Designing a minibinder for a bacterial DUF5659 domain-containing protein

The site on this bacterial DUF5659 domain-containing protein posed a mixed chemical problem. Aromatic and aliphatic side chains lay beside the polar backbone of a strand, with asparagines and charges of both signs nearby. A binder had to cover the greasy surface without stranding those polar groups.

The target sequence was: MKKPLAFHDIYCVAFADLKGIPIKLTREGNRVIFLLPDEPNTYRVLGEFNNNPSLPLLDFVTHLKKIRAQMIALRG

The starting design, a helical binder of 84 residues, was: SSMERILEFLAPNLRQIRASGGDPEQLERLIDIIAQLLNSQGFSDEEIEEFLRKAREAVIEITGDEAEADRFISRLRERLRALR

Folding the sequences together gives this model.
């Protein structure tokens, strides 16, 4: 099984969440780490994020708020 | 391999940034993403150096500029150190 990709940056993770990539959160010490599947679709989405994509602005904000809330809840 | 997959990610994304005018912010984001991808793999120091050597060659091929490639690799090393 492939080891998941570990990201610390909430912005690219929120975009991935909007695009349907399954996001898991885990705590490592006092930090939250975002885990993404190591699959071709994940790499495609990461590249898309970096290419300044057009997207529904409020949908992205909704996903960012969701991921941030999950992060805060996990941190405790 | 994981190394080859990350190299295959680097090249087309760097080409896209250059085709779009070489936005420094896009370049820094690409470097951040690559550093996080590398850190996820748990590569040994030797594997990291192998990646960096291959990445340098790829950047030279894309840009035609050794100095630009050296700056790219230097920034990537800095980001990798920051993640550790």
């Amino acid at each position: 099984m492939k080891k998941p990709l570990a990201f610390h940056d909430i912005y690219c993770v929120a975009f991935a969440d909007l695009k349907g990539i399954p996001i898991k959160l885990t705590r490592e010490g006092n930090r939250v780490i975002f885990l993404l599947p190591d699959e071709p679709n994940t790499y495609r989405v990461l590249g898309e994020f970096n290419n300044n994509p057009s997207l529904p602005l409020l949908d992205f904000v909704t996903h960012l708020k969701k991921i941030r809330a999950q992060m805060i809840a996990l941190r405790g | 391999s994981s190394m080859e997959r990350i190299l295959e990610f680097l090249a087309p994304n760097l080409r896209q940034i250059r085709a779009s005018g070489g936005d420094p912010e896009q370049l820094e984001r690409l470097i951040d993403i690559i550093a996080q991808l590398l850190n996820s793999q748990g590569f040994s120091d030797e594997e990291i150096e192998e990646f960096l050597r291959k990445a340098r060659e790829a950047v030279i091929e894309i840009t035609g500029d050794e100095a630009e490639a050296d700056r790219f690799i230097s920034r990537l090393r800095e980001r990798l150190r920051a993640l550790r």

Every structure and every shift in binding described here came from computation, and none was measured. Each variant was made from the best design so far, called the parent, and compared with it.

1. E8S/L30V/Q41A replaced E8, which had no steady target contact, L30, which grazed target N50, and Q41, which grazed target L5, D38 and Y43. Swapped into the parent, these substitutions impaired predicted binding. V30 packed against N50, but A41 lost touch with the target, and binder Q26 lost its backbone's hydrogen bond to N50. Either loss may have mattered.

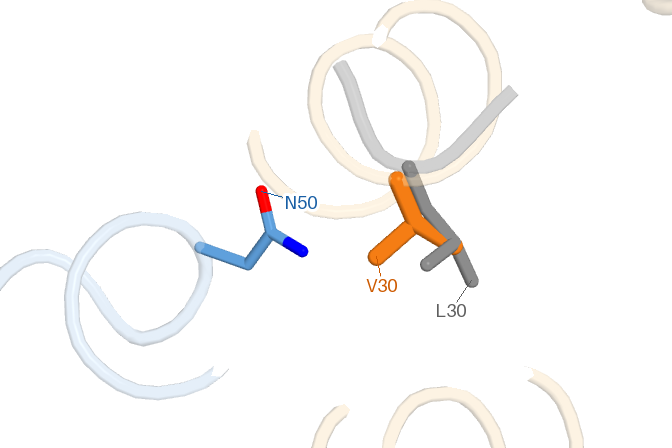
L30V beside target N50, with the old side chain gray, the new one orange and the target blue. Dashes in these pictures mark polar contacts in a single prediction; some don't hold up in repeat predictions, and the text doesn't count them.

2. Q26N/I33F changed Q26, which hydrogen-bonded to target N50, and I33, which rested on target F7 and L46. The target found this variant a looser partner in the prediction. F33 lay against target C12, L46, F49 and N50, while N26 no longer bonded to the N50 backbone, nor binder S40 to that of target A6. The shorter amide or bulkier ring may have disturbed the fit.

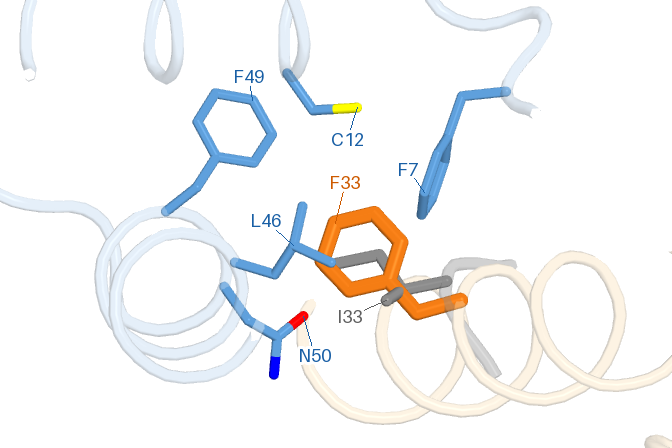
I33F with target F7, C12, L46, F49 and N50.

3. R5L/Q41N removed an arginine that paired with target D38 near target K2, and shortened the lightly touching Q41. The pair made the design bind far worse in the calculation. No reliable bound arrangement emerged, so contacts could not explain why.

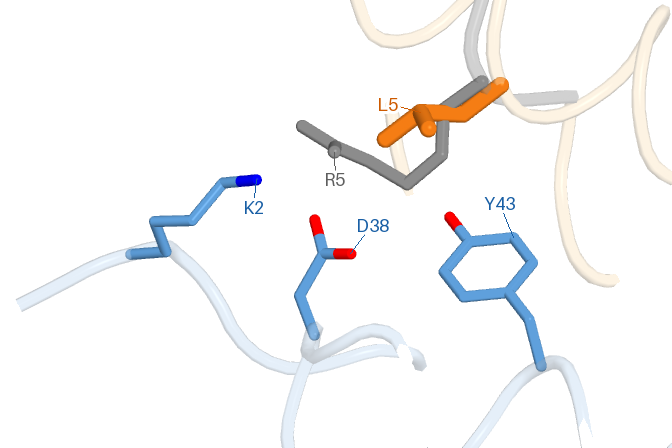
R5L with target K2, D38 and Y43.

4. R5A/Q36N altered that arginine along with Q36, which lay on target F7 and hydrogen-bonded to the backbone of target H8. Placed in the parent, the substitutions weakened modelled binding. A5 only brushed target Y43, and N36 kept F7 without the hydrogen bond. Losing either that bond or the D38 salt bridge could have been responsible.

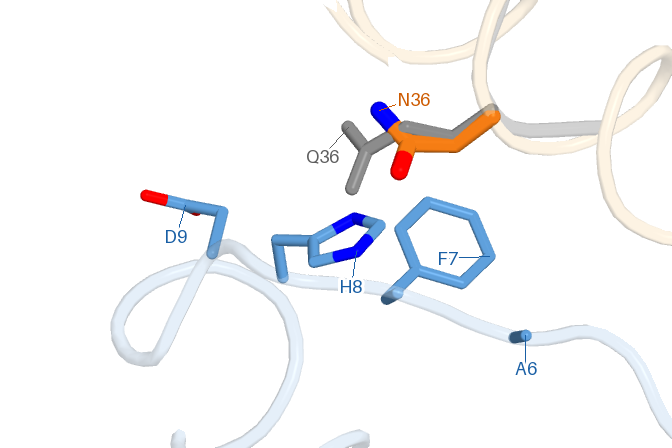
Q36N with target A6, F7, H8 and D9.

5. L30M/I33L exchanged the leucine skimming target N50 and the isoleucine covering target F7 and L46. The target was predicted to find this a looser partner. The M30 backbone bonded to N50, and L33 packed against N50 instead of F7 and L46, suggesting that isoleucine's shape better suited the hydrophobic patch.

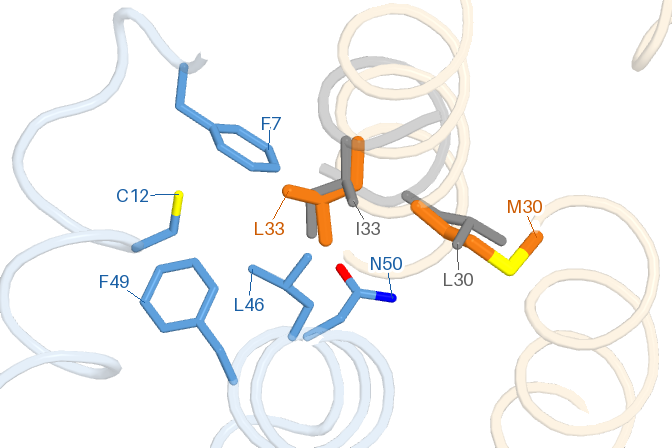
L30M/I33L with target F7, C12, L46, F49 and N50.

6. N13Q/Q41K changed two marginal contacts, N13 near target G47 and Q41 near target L5, D38 and Y43. Together they made the design bind better in the prediction, and it became the parent. Q13 packed against G47 and hydrogen-bonded to target N50, while K41 formed a salt bridge with D38. Longer reach and complementary charge may both have helped.

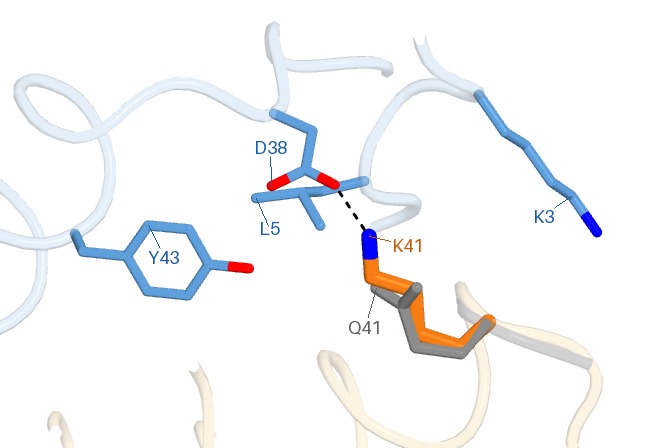
Q41K with target K3, L5, D38 and Y43.

7. E28A/K54R/R84Q involved only residues without lasting target contacts. Swapped in, they boosted computed binding and were carried forward. The new residues made no steady contacts either, so the interface offered no clear explanation.

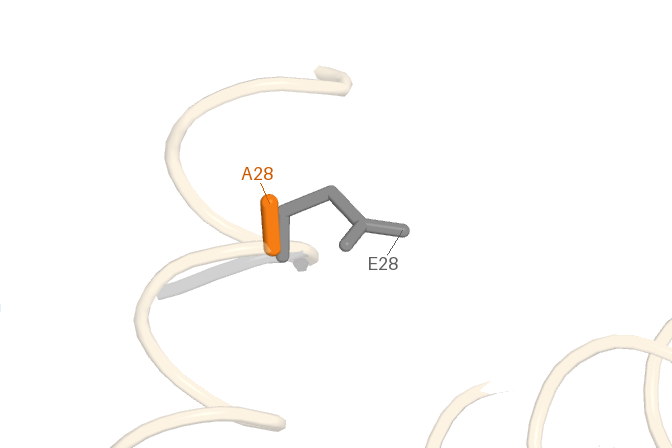
E28A, with no target residue close enough to draw.

8. Q13S/I17V/K41I replaced Q13, which lay on target G47, I17, which grazed target N50, and K41, the partner of target D38. The modelled target found this a far looser partner. S13 lost contact, V17 still grazed N50, and I41 merely brushed target K3, L5 and D38. Binder R5 paired with D38, apparently without making up for the lost packing and lysine charge.

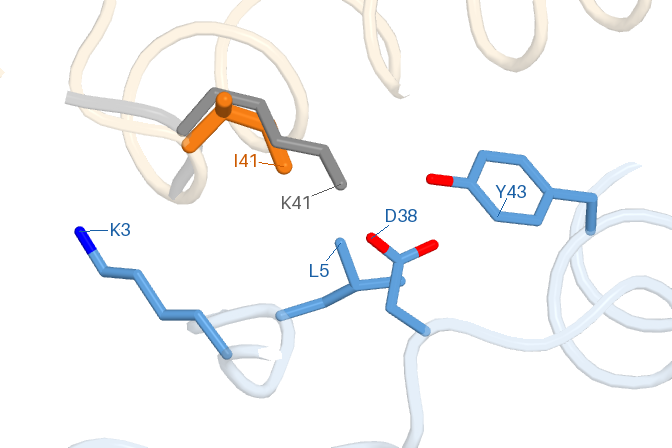
K41I with target K3, L5, D38 and Y43.

9. L27T/L37I changed L27, which had no steady contact, and L37, which sat on target L5, F7 and Y43. The pair made the design bind better by prediction, giving a new parent. T27 stayed out of contact and I37 kept the same neighbours, while binder Q13 and R29 gained hydrogen bonds to target N50. A subtle resettling of the helices was a possible cause.

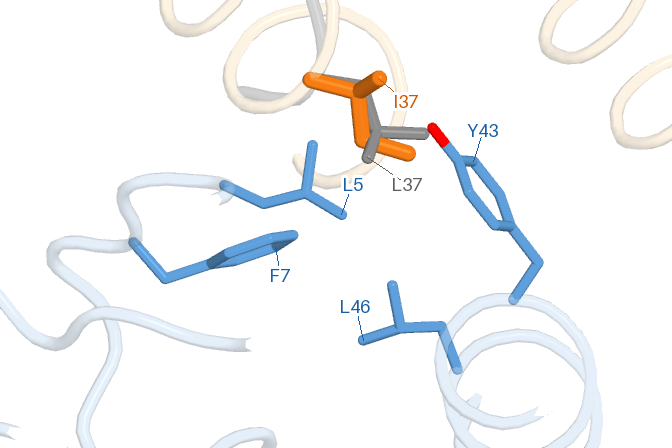
L37I with target L5, F7, Y43 and L46.

10. R5D/R29L replaced R5, by then lying on target P40 and Y43 near K2, and R29, which hydrogen-bonded to target N50. In the parent, these substitutions impaired predicted binding. D5 paired with K2 and L29 packed against target F49 and N50, but position 29's hydrogen bonds vanished, as did some of binder Q26's. Those losses may have outweighed the new salt bridge.

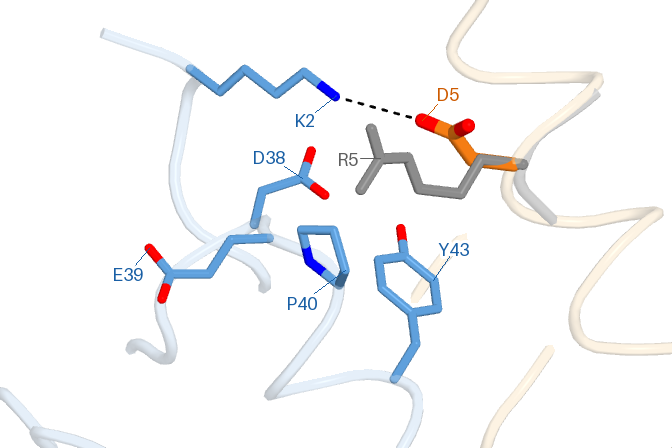
R5D with target K2, D38, E39, P40 and Y43.

11. R5A/F9V trimmed the same R5 together with F9, which spanned target Y43, L46 and G47. The target was expected to find this a far looser partner. A5 made no steady contact and V9 reached only Y43, so reduced coverage of the target helix was a likely cause.

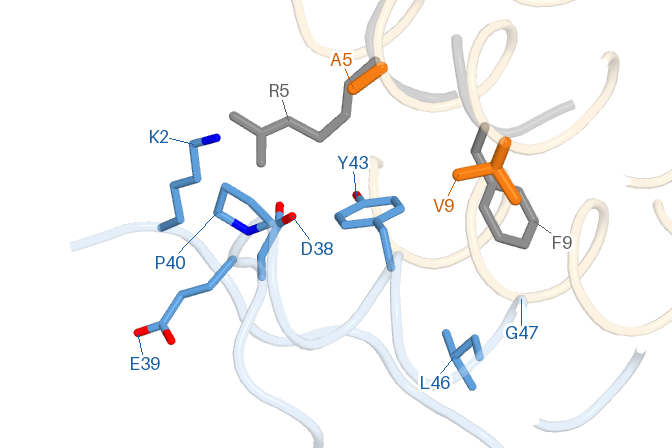
R5A/F9V with target residues including P40, Y43, L46 and G47.

12. R5K/R29K/K41A changed the arginines on target Y43 and N50 and the lysine paired with target D38. The set made the design bind far worse in the model. K5 paired with D38, but A41 had no steady contact, K29 only skimmed target F49 and N50, and binder Q13 lost its N50 bond. Positive charge alone seemed not to replace arginine's hydrogen bonding at 29.

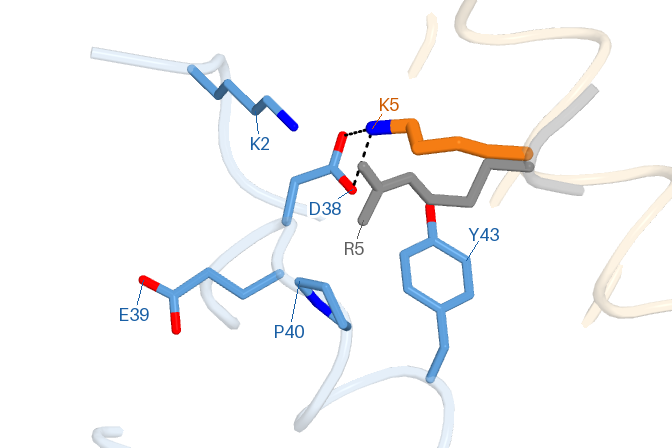
R5K with target K2, D38, E39, P40 and Y43.

13. R5V/F9I put branched aliphatic residues in place of the arginine on target P40 and Y43 and the ring across Y43, L46 and G47. Swapped into the parent, they sharply reduced computed binding. Both packed only against Y43, and binder I37 lost target L5. Hydrophobicity without the original reach was apparently insufficient.

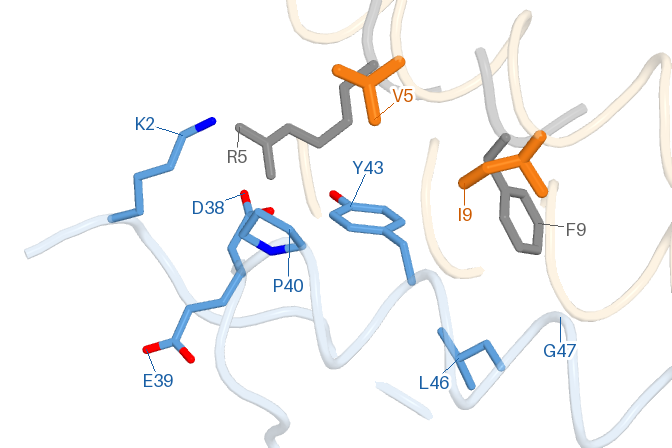
R5V/F9I with target residues including P40, Y43, L46 and G47.

14. R5E/Q36N reversed the charge near target K2 and shortened the glutamine touching target F7 and H8. The target found this an essentially unchanged partner in the prediction, and the parent was retained. E5 paired with K2 and kept target Y43, but sat near the like-charged D38, effects that may have cancelled. This time N36 held both F7 and the H8 backbone, and also bonded to the H8 side chain.

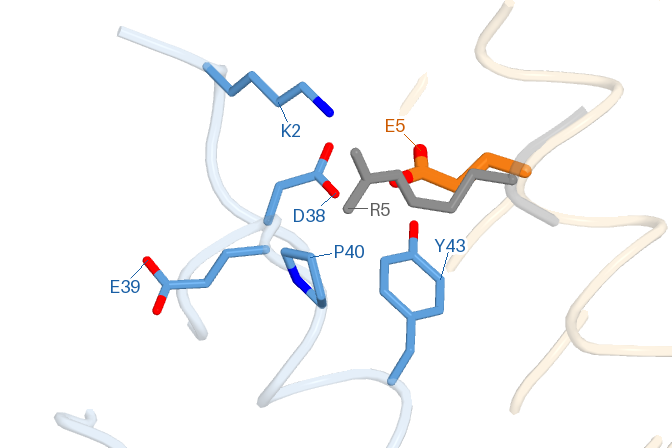
R5E with target K2, D38, E39, P40 and Y43.

15. F9S/Q36G/I37V shrank residues that together touched target L5, F7, H8, Y43, L46 and G47. They made the design bind far worse by calculation. The binder could not be placed with confidence, perhaps because so much packing surface had gone.

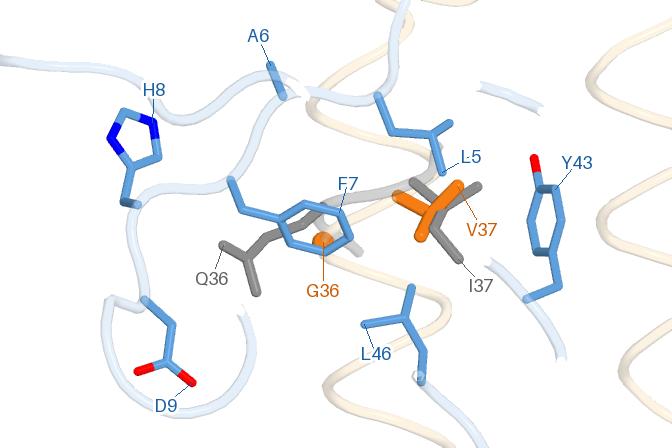
Q36G/I37V with target residues including L5, F7, H8 and Y43.

16. I17Y/Q36I replaced the isoleucine grazing target N50 and the glutamine on target F7 and H8. Introduced into the parent, the pair greatly impaired predicted binding. Y17 found no steady contact, I36 kept F7 but lacked an amide for H8, and binder Q26 lost its hold on N50. The missing hydrogen bonds probably contributed.

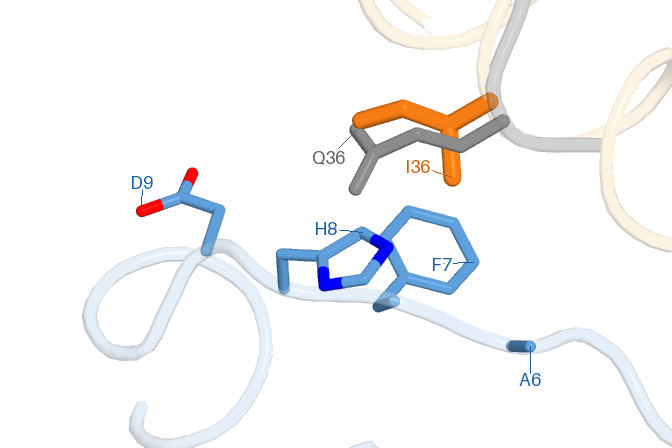
Q36I with target A6, F7, H8 and D9.

The best design was variant 9, which carried N13Q/L27T/E28A/L37I/Q41K/K54R/R84Q. It was predicted to bind far better than the start, through a confidently modelled interface.

Its sequence was: SSMERILEFLAPQLRQIRASGGDPEQTARLIDIIAQILNSKGFSDEEIEEFLRRAREAVIEITGDEAEADRFISRLRERLRALQ

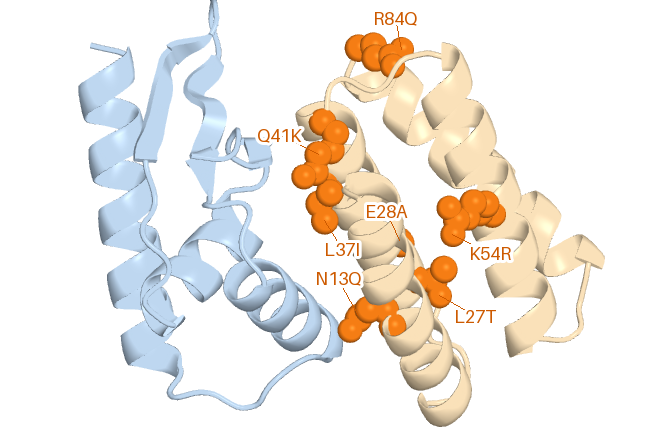
The final complex, with the target pale blue, the binder pale orange and side chains that differ from the start as orange spheres.

For this target, the predictions favored a closely fitted hydrophobic centre. It consisted of an aromatic ring at binder position 9 across target Y43, L46 and G47, and isoleucines at 33 and 37 over target L5, F7, Y43 and L46.

Around that centre, they favored long polar side chains, with binder Q13, Q26 and R29 hydrogen-bonding to target N50, and binder K41 pairing with target D38. An amide at 36 and serine at 40 met the target backbone at H8 and A6. Position 5, between opposite target charges, kept arginine, although glutamate was tolerated alongside Q36N.

The predictions argued against shrinking F9, reshaping I33, removing the charge at 41, or giving up hydrogen bonds at 26, 29 and 36. Because every variant combined substitutions, each of these preferences remained an inference.